Editing a minibinder against cysteine dioxygenase

The starting design is a 63-residue, four-helix minibinder that lies against a face of cysteine dioxygenase built mostly from strands. All structures and binding effects here come from computation, not measurement.

Target sequence: MSRYTRNLVDEGNGKFNVIILCWGEGQGSSIHDHADAHCFLKVLDGRLKETQFAWPSESEPEKPLEPTGSRFYKTNEVNYINDSIGLHRVENVSHSDTAASLHVYIPAFDMCQSFDQRTGHKRKCQVTFCSKYGQRTPYKPSSCTK

Starting binder sequence: MKSRIKKLLKNPKVRKAFEKFMEFVKDDPKDQLFAEVIFYILAGNDSIKEIKEIILELKKEMK

The binder's second and third helices cover a hydrophobic patch: Phe21 rests on target Phe16 and Ile106, Ile38 on target Val18 and Val104, and Phe39 and Leu42 on target Phe40. The fourth helix meets target Val9 and Leu44. Salt bridges join binder Asp31 to target Lys15 and binder Lys59 to target Asp10. Each trial edits the binder and is compared with the current lead, initially this design.

What happens on changing valine 14 to histidine and phenylalanine 24 to valine?

Prediction: The modelled interface improves greatly, and this becomes the current lead. In the second helix, Val14 only grazes target Phe40 and Tyr80, whereas the histidine ring packs against both. Position 24 stays in light contact with target Lys15 and Ile106, while binder Phe21 and Leu42 now reach target Val104. The pair may let the helices settle better, though neither edit is tested alone.

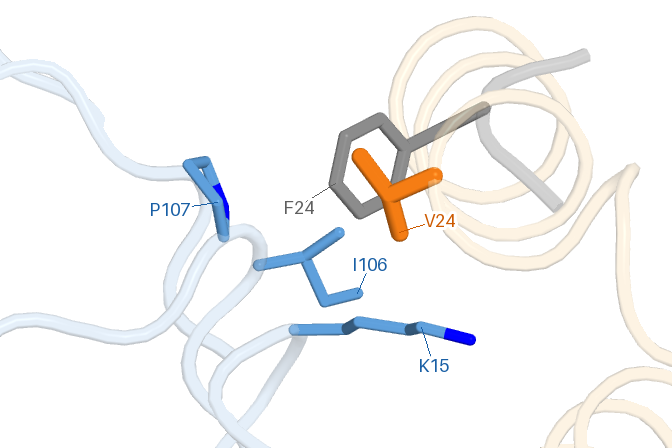
Phenylalanine 24 to valine near target Lys15, Ile106 and Pro107, with the old side chain gray, the new one orange and target residues blue. Only one of the repeated predictions is pictured each time, with dashes for its possible hydrogen bonds; a bond that most other predictions lack is treated as absent in the text.

What about isoleucine 41 to phenylalanine with asparagine 45 to glutamate?

Prediction: Computed binding is essentially unchanged, so the current lead stays. Position 41 hydrogen-bonds to target Lys42 through the backbone, which either side chain allows. In the following loop, Glu45 still lies against target Asn76 but loses asparagine's hydrogen bond, suggesting that this bond is dispensable.

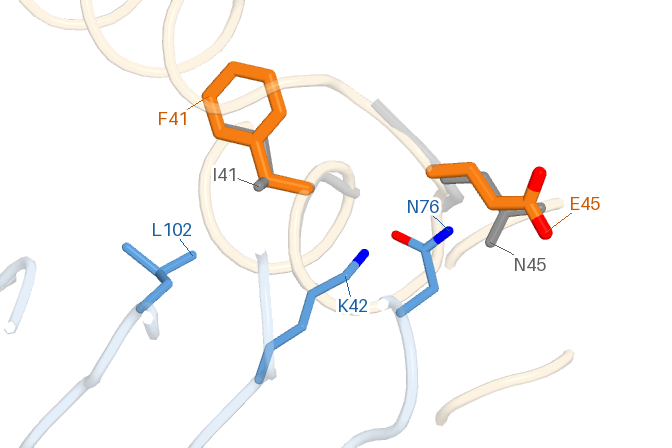
Isoleucine 41 to phenylalanine and asparagine 45 to glutamate, with target Lys42, Asn76 and Leu102.

How do alanine 17 to proline and aspartate 31 to glutamate fare?

Prediction: The pair is computed to be highly unfavorable and is dropped. Glu31 preserves the links to target Asn13 and Lys15. Position 17 shifts from target His38 and Phe40 to Phe40 and Tyr80, and binder Phe21 loses target Val104. Proline lacks the backbone hydrogen needed within a helix, so distortion of the second helix is a plausible cause.

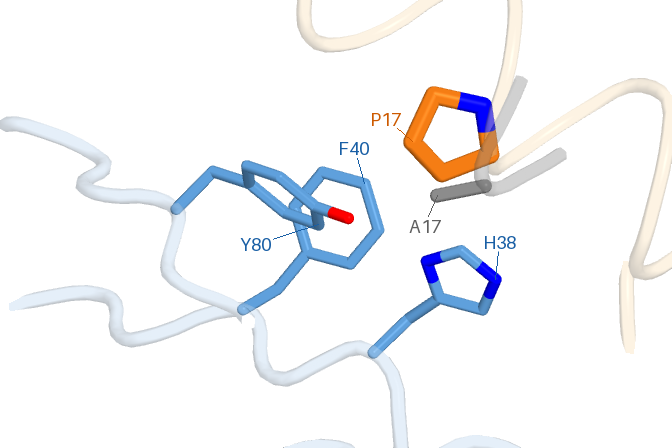
Alanine 17 to proline, with target His38, Phe40 and Tyr80.

What follows from phenylalanine 21 to isoleucine and aspartate 28 to alanine?

Prediction: These edits are predicted to impair binding severely, with no reliable pose, and are discarded. In the current lead, Phe21 spans target Phe16, Val104 and Ile106, while the loop residue Asp28 only brushes target Lys15. A shorter, branched isoleucine probably cannot cover the same hydrophobic area.

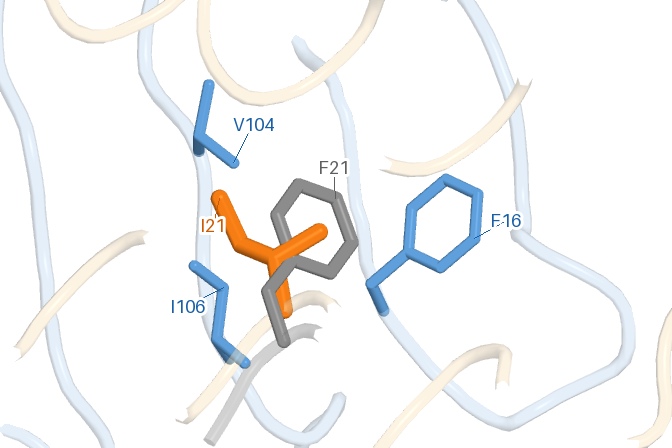
Phenylalanine 21 to isoleucine, laid onto the earlier design's pose, with target Phe16, Val104 and Ile106.

What is the effect of phenylalanine 34 to tyrosine and glycine 44 to glutamate?

Prediction: The modelled interface deteriorates sharply and the binder's placement becomes uncertain, so neither edit stays. Phe34 ordinarily packs on target Asp10 and Phe16, where an added hydroxyl may lack room. Gly44 makes a backbone hydrogen bond to target Lys42 just past the third helix, and this turn may need glycine's flexibility.

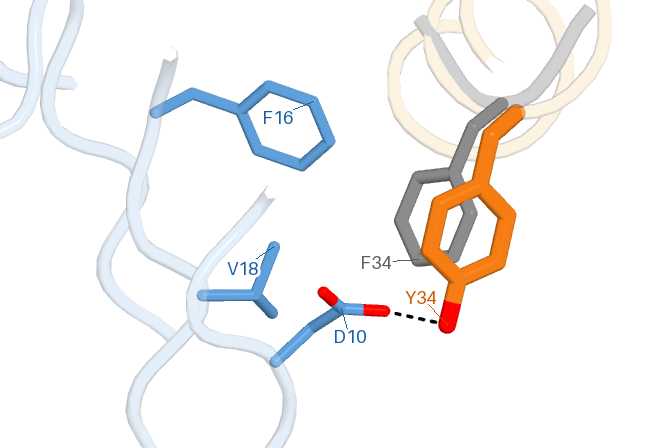
Phenylalanine 34 to tyrosine, with target Asp10, Phe16 and Val18.

What comes of valine 25 to alanine and phenylalanine 39 to tryptophan?

Prediction: They are predicted to destabilize the complex greatly and are not kept. Val25 touches target Phe16, but alanine seems too short to hold that contact. Trp39 meets target Phe40 just as phenylalanine does, so its extra bulk brings no new partner and may crowd the binder's helices.

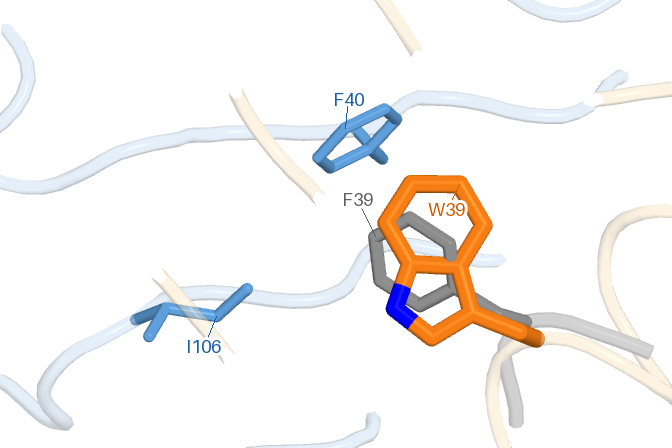
Phenylalanine 39 to tryptophan, with target Phe40 and Ile106.

How does the design respond to valine 24 to tyrosine and lysine 59 to leucine?

Prediction: The result is computed to be very unfavorable, and the current lead stands. Tyr24 packs on target Ile106 and Pro107, more than valine manages. In the fourth helix, however, uncharged Leu59 gives up lysine's salt bridge to target Asp10 and its hydrogen bond to the backbone of target Val9. Those losses may outweigh the added packing.

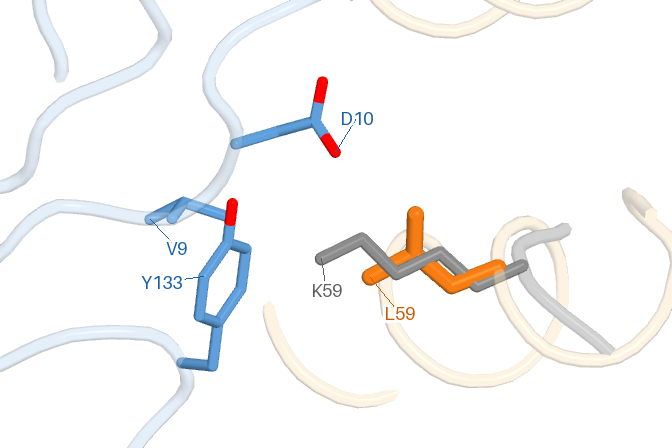
Lysine 59 to leucine, with target Val9, Asp10 and Tyr133.

What about histidine 14 to valine together with valine 24 to leucine?

Prediction: The modelled interface deteriorates, so both edits are set aside. Val14 still packs on target Phe40 and Tyr80, leaving no obvious loss there. Leu24 reaches target Pro107, while binder Phe21 loses target Val104. A larger residue at 24 might hold the helix slightly away from the patch.

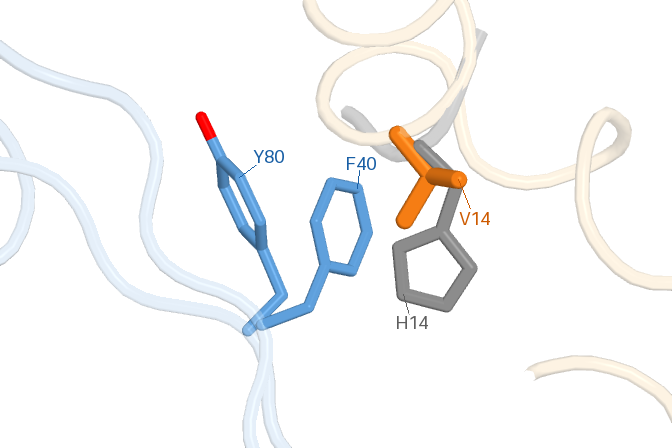
Histidine 14 to valine, with target Phe40 and Tyr80.

What do valine 25 to tyrosine and leucine 42 to isoleucine do?

Prediction: Predicted binding is badly impaired, no dependable pose emerges, and the pair is dropped. Tyrosine may be too large for Val25's place against target Phe16. Leu42 fits against target Phe40 and Val104, and isoleucine, though equally hydrophobic, branches nearer the backbone and may not match that surface.

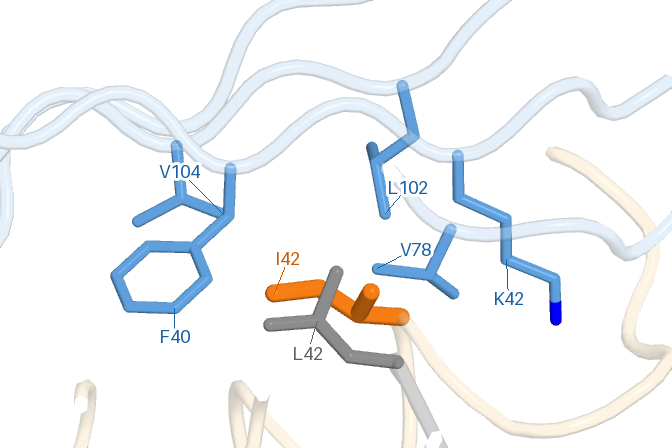
Leucine 42 to isoleucine, with target Phe40, Lys42, Val78, Leu102 and Val104.

How do phenylalanine 18 to tyrosine and phenylalanine 39 to methionine fare?

Prediction: The pair is predicted to stabilize the complex and gives the new current lead. Position 18 has no lasting target contact before or after, and Met39 keeps the contact with target Phe40. The contacts do not explain the gain, although flexible methionine may fit more easily than a rigid ring.

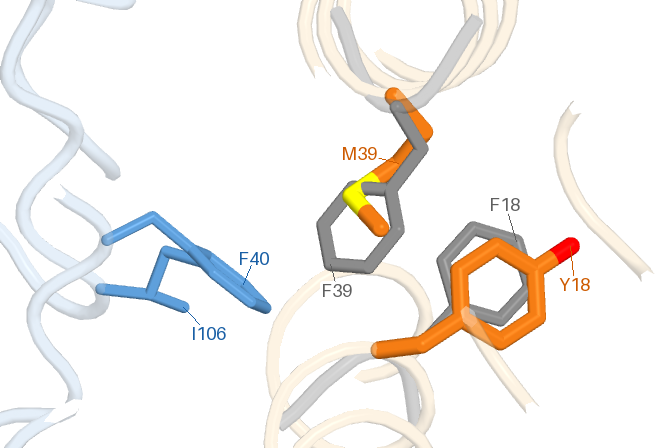
Phenylalanine 39 to methionine and phenylalanine 18 to tyrosine, with target Phe40 and Ile106.

What happens with leucine 8 to glutamate and valine 25 to isoleucine?

Prediction: The complex is predicted to be much less stable, its pose is unresolved, and neither edit is retained. Leu8 only skims target Val78, but a charge there could disturb the first helix's packing. Isoleucine adds just one carbon to Val25, so either the space by target Phe16 is tight or Glu8 does the damage.

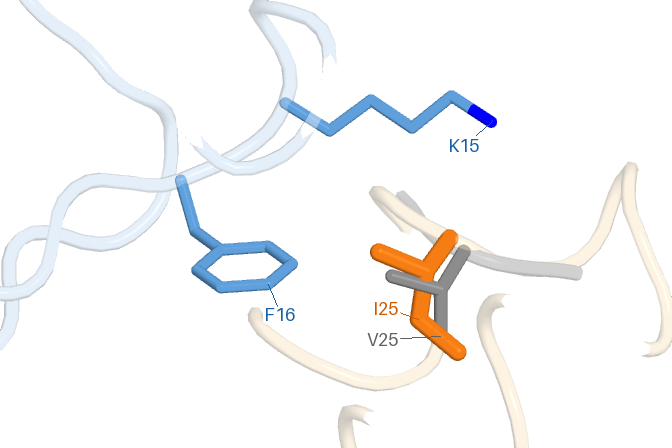
Valine 25 to isoleucine, laid onto the earlier design's pose, with target Lys15 and Phe16.

What results from isoleucine 38 to leucine and methionine 39 to tryptophan?

Prediction: These third-helix edits are computed to be strongly unfavorable and are discarded. Leu38 keeps target Val18 but trades Val104 for Phe16, and Trp39 remains on target Phe40. Binder Lys20 and Val24 lose target Ile106 and Lys15, respectively. Tryptophan again accompanies a large decline, hinting that it is too bulky here.

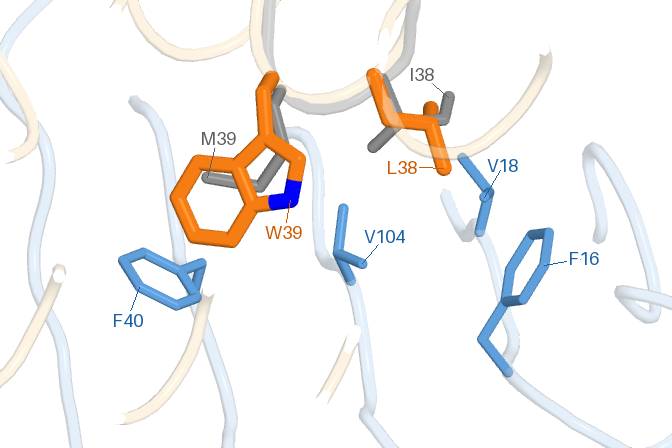
Isoleucine 38 to leucine and methionine 39 to tryptophan, with target Phe16, Val18, Phe40 and Val104.

What is the effect of lysine 16 to leucine and leucine 42 to glutamate?

Prediction: The modelled interface deteriorates drastically, with no trustworthy pose, and the current lead stays. Lys16 has only a glancing contact with target His38. The likelier cause is Glu42, which would bury a charge against hydrophobic target Phe40 and Val104.

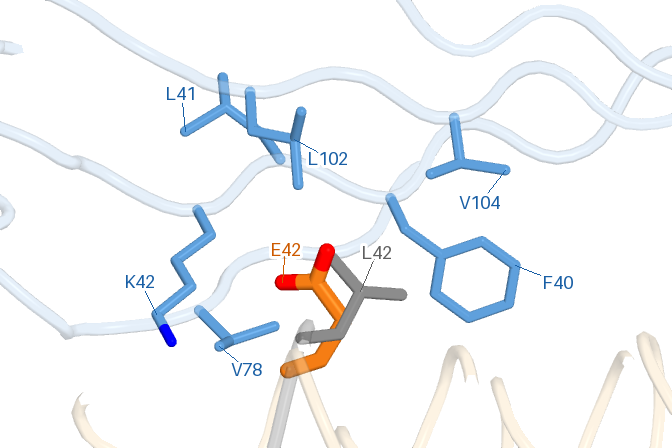
Leucine 42 to glutamate, with target Phe40, Leu41, Lys42, Val78, Leu102 and Val104.

What about isoleucine 38 to phenylalanine with isoleucine 48 to methionine?

Prediction: The pair is computed to be roughly neutral and is not adopted. Phe38 keeps target Val18 and adds Val9, Asp10 and Phe16, but leaves Val104, while binder Phe34 loses target Phe16. Met48 keeps target Leu44 and adds Ala100. The gains and losses appear to cancel.

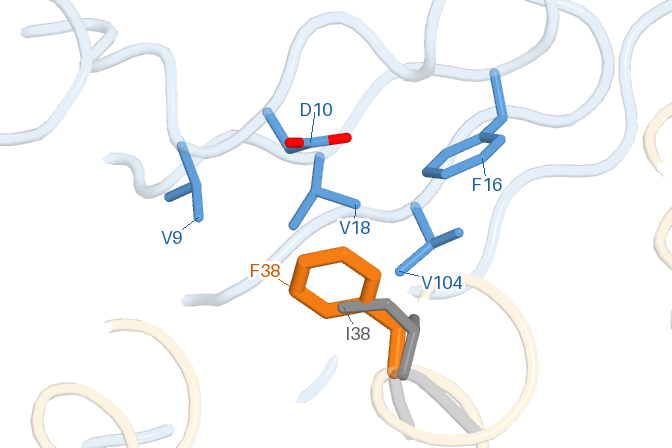
Isoleucine 38 to phenylalanine, with target Val9, Asp10, Phe16, Val18 and Val104.

What follows from alanine 17 to valine and aspartate 46 to glycine?

Prediction: The edits are predicted to destabilize the complex severely, leaving its arrangement in doubt, and are dropped. Ala17 sits against target His38, Phe40 and Tyr80, where branched valine may not fit. Asp46 is only lightly in touch with target Lys42 and Asn76, though glycine could loosen its loop.

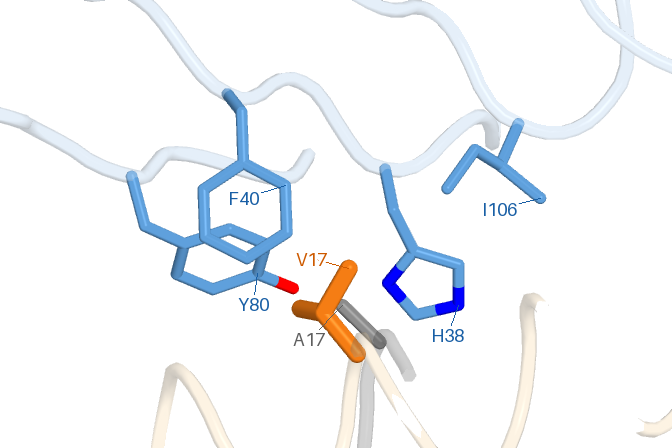
Alanine 17 to valine, with target His38, Phe40, Tyr80 and Ile106.

How do alanine 17 to glycine and lysine 52 to tyrosine fare?

Prediction: They are predicted to improve binding, and this design becomes the current lead. Lys52 has no stable target contact, whereas Tyr52 packs on target Val9, Ile20 and Gly134, extending the fourth helix's hydrophobic footprint. Gly17 only grazes the rings that alanine packs on, but may let its helix approach more closely: binder His14 leaves target Tyr80 and gains a hydrogen bond to the backbone of target Val78. Either edit could contribute.

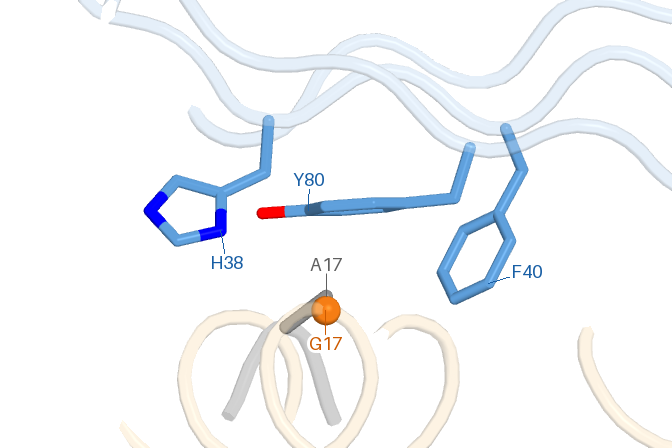
Alanine 17 to glycine, with target His38, Phe40 and Tyr80.

What comes of glycine 17 to tyrosine and lysine 59 to asparagine?

Prediction: The modelled interface deteriorates greatly, so neither is kept. Tyr17 packs on target Phe40, Asn79 and Tyr80 and hydrogen-bonds to the Tyr80 backbone, but binder Leu8 and Lys13 lose their contacts, as though wedged away. Asn59 replaces the salt bridge to target Asp10 with a hydrogen bond, probably a weaker link.

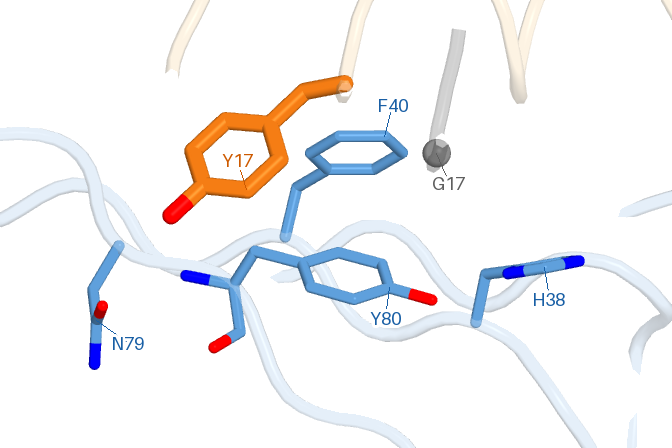
Glycine 17 to tyrosine, with target His38, Phe40, Asn79 and Tyr80.

What do histidine 14 to phenylalanine and phenylalanine 34 to valine do?

Prediction: The pair is computed to be unfavorable and is set aside. Phe14 adds packing on target Asn79 and Tyr80 but cannot make histidine's hydrogen bond to the backbone of target Val78. The smaller Val34 keeps target Phe16 but loses Asp10, and binder Lys59 also stops packing on that aspartate. Both edits may carry a cost.

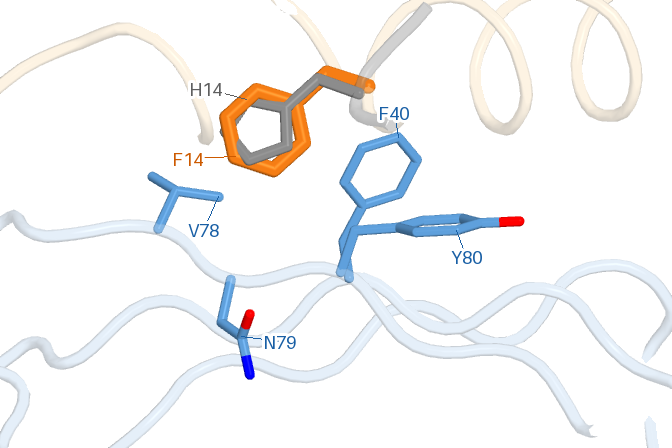
Histidine 14 to phenylalanine, with target Phe40, Val78, Asn79 and Tyr80.

The best design overall carries His14, Gly17, Tyr18, Val24, Met39 and Tyr52. It is predicted to bind far better than the starting design, with a confidently modelled interface.

Final binder sequence: MKSRIKKLLKNPKHRKGYEKFMEVVKDDPKDQLFAEVIMYILAGNDSIKEIYEIILELKKEMK

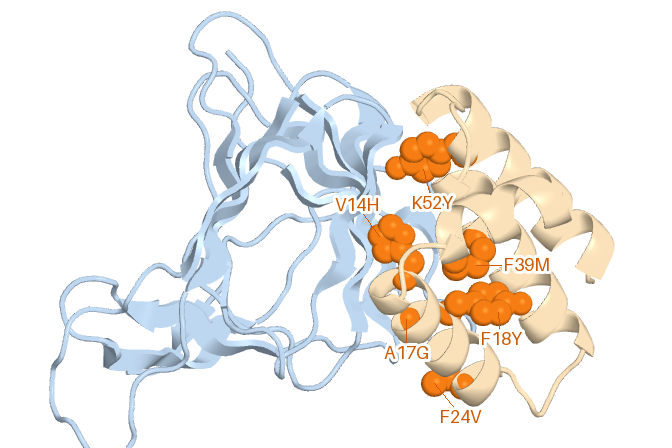
The final complex, with the target pale blue, the binder pale orange and the side chains that differ from the start as orange spheres.

What does this target want from a binder? The predictions favor well-fitted hydrophobic side chains over target Phe16, Val18, Phe40, Val104 and Ile106: phenylalanine at binder positions 21 and 34, valine at 25, isoleucine or possibly phenylalanine at 38, methionine at 39 and leucine at 42. They favor small residues at 17 and 24, histidine at 14 to hydrogen-bond with the backbone of target Val78, and tyrosine at 52 to reach target Val9 and Ile20. At the edges, they support keeping Gly44 in the turn and the salt bridges from Asp31 to target Lys15 and from Lys59 to target Asp10.

Because edits come in pairs, these preferences are inferences. The predictions argue against proline or larger side chains at 17, tryptophan at 39, a charge or altered branching at 42, and an uncharged residue at 59. They favor fit over bulk, since added contacts at one position can come with losses elsewhere.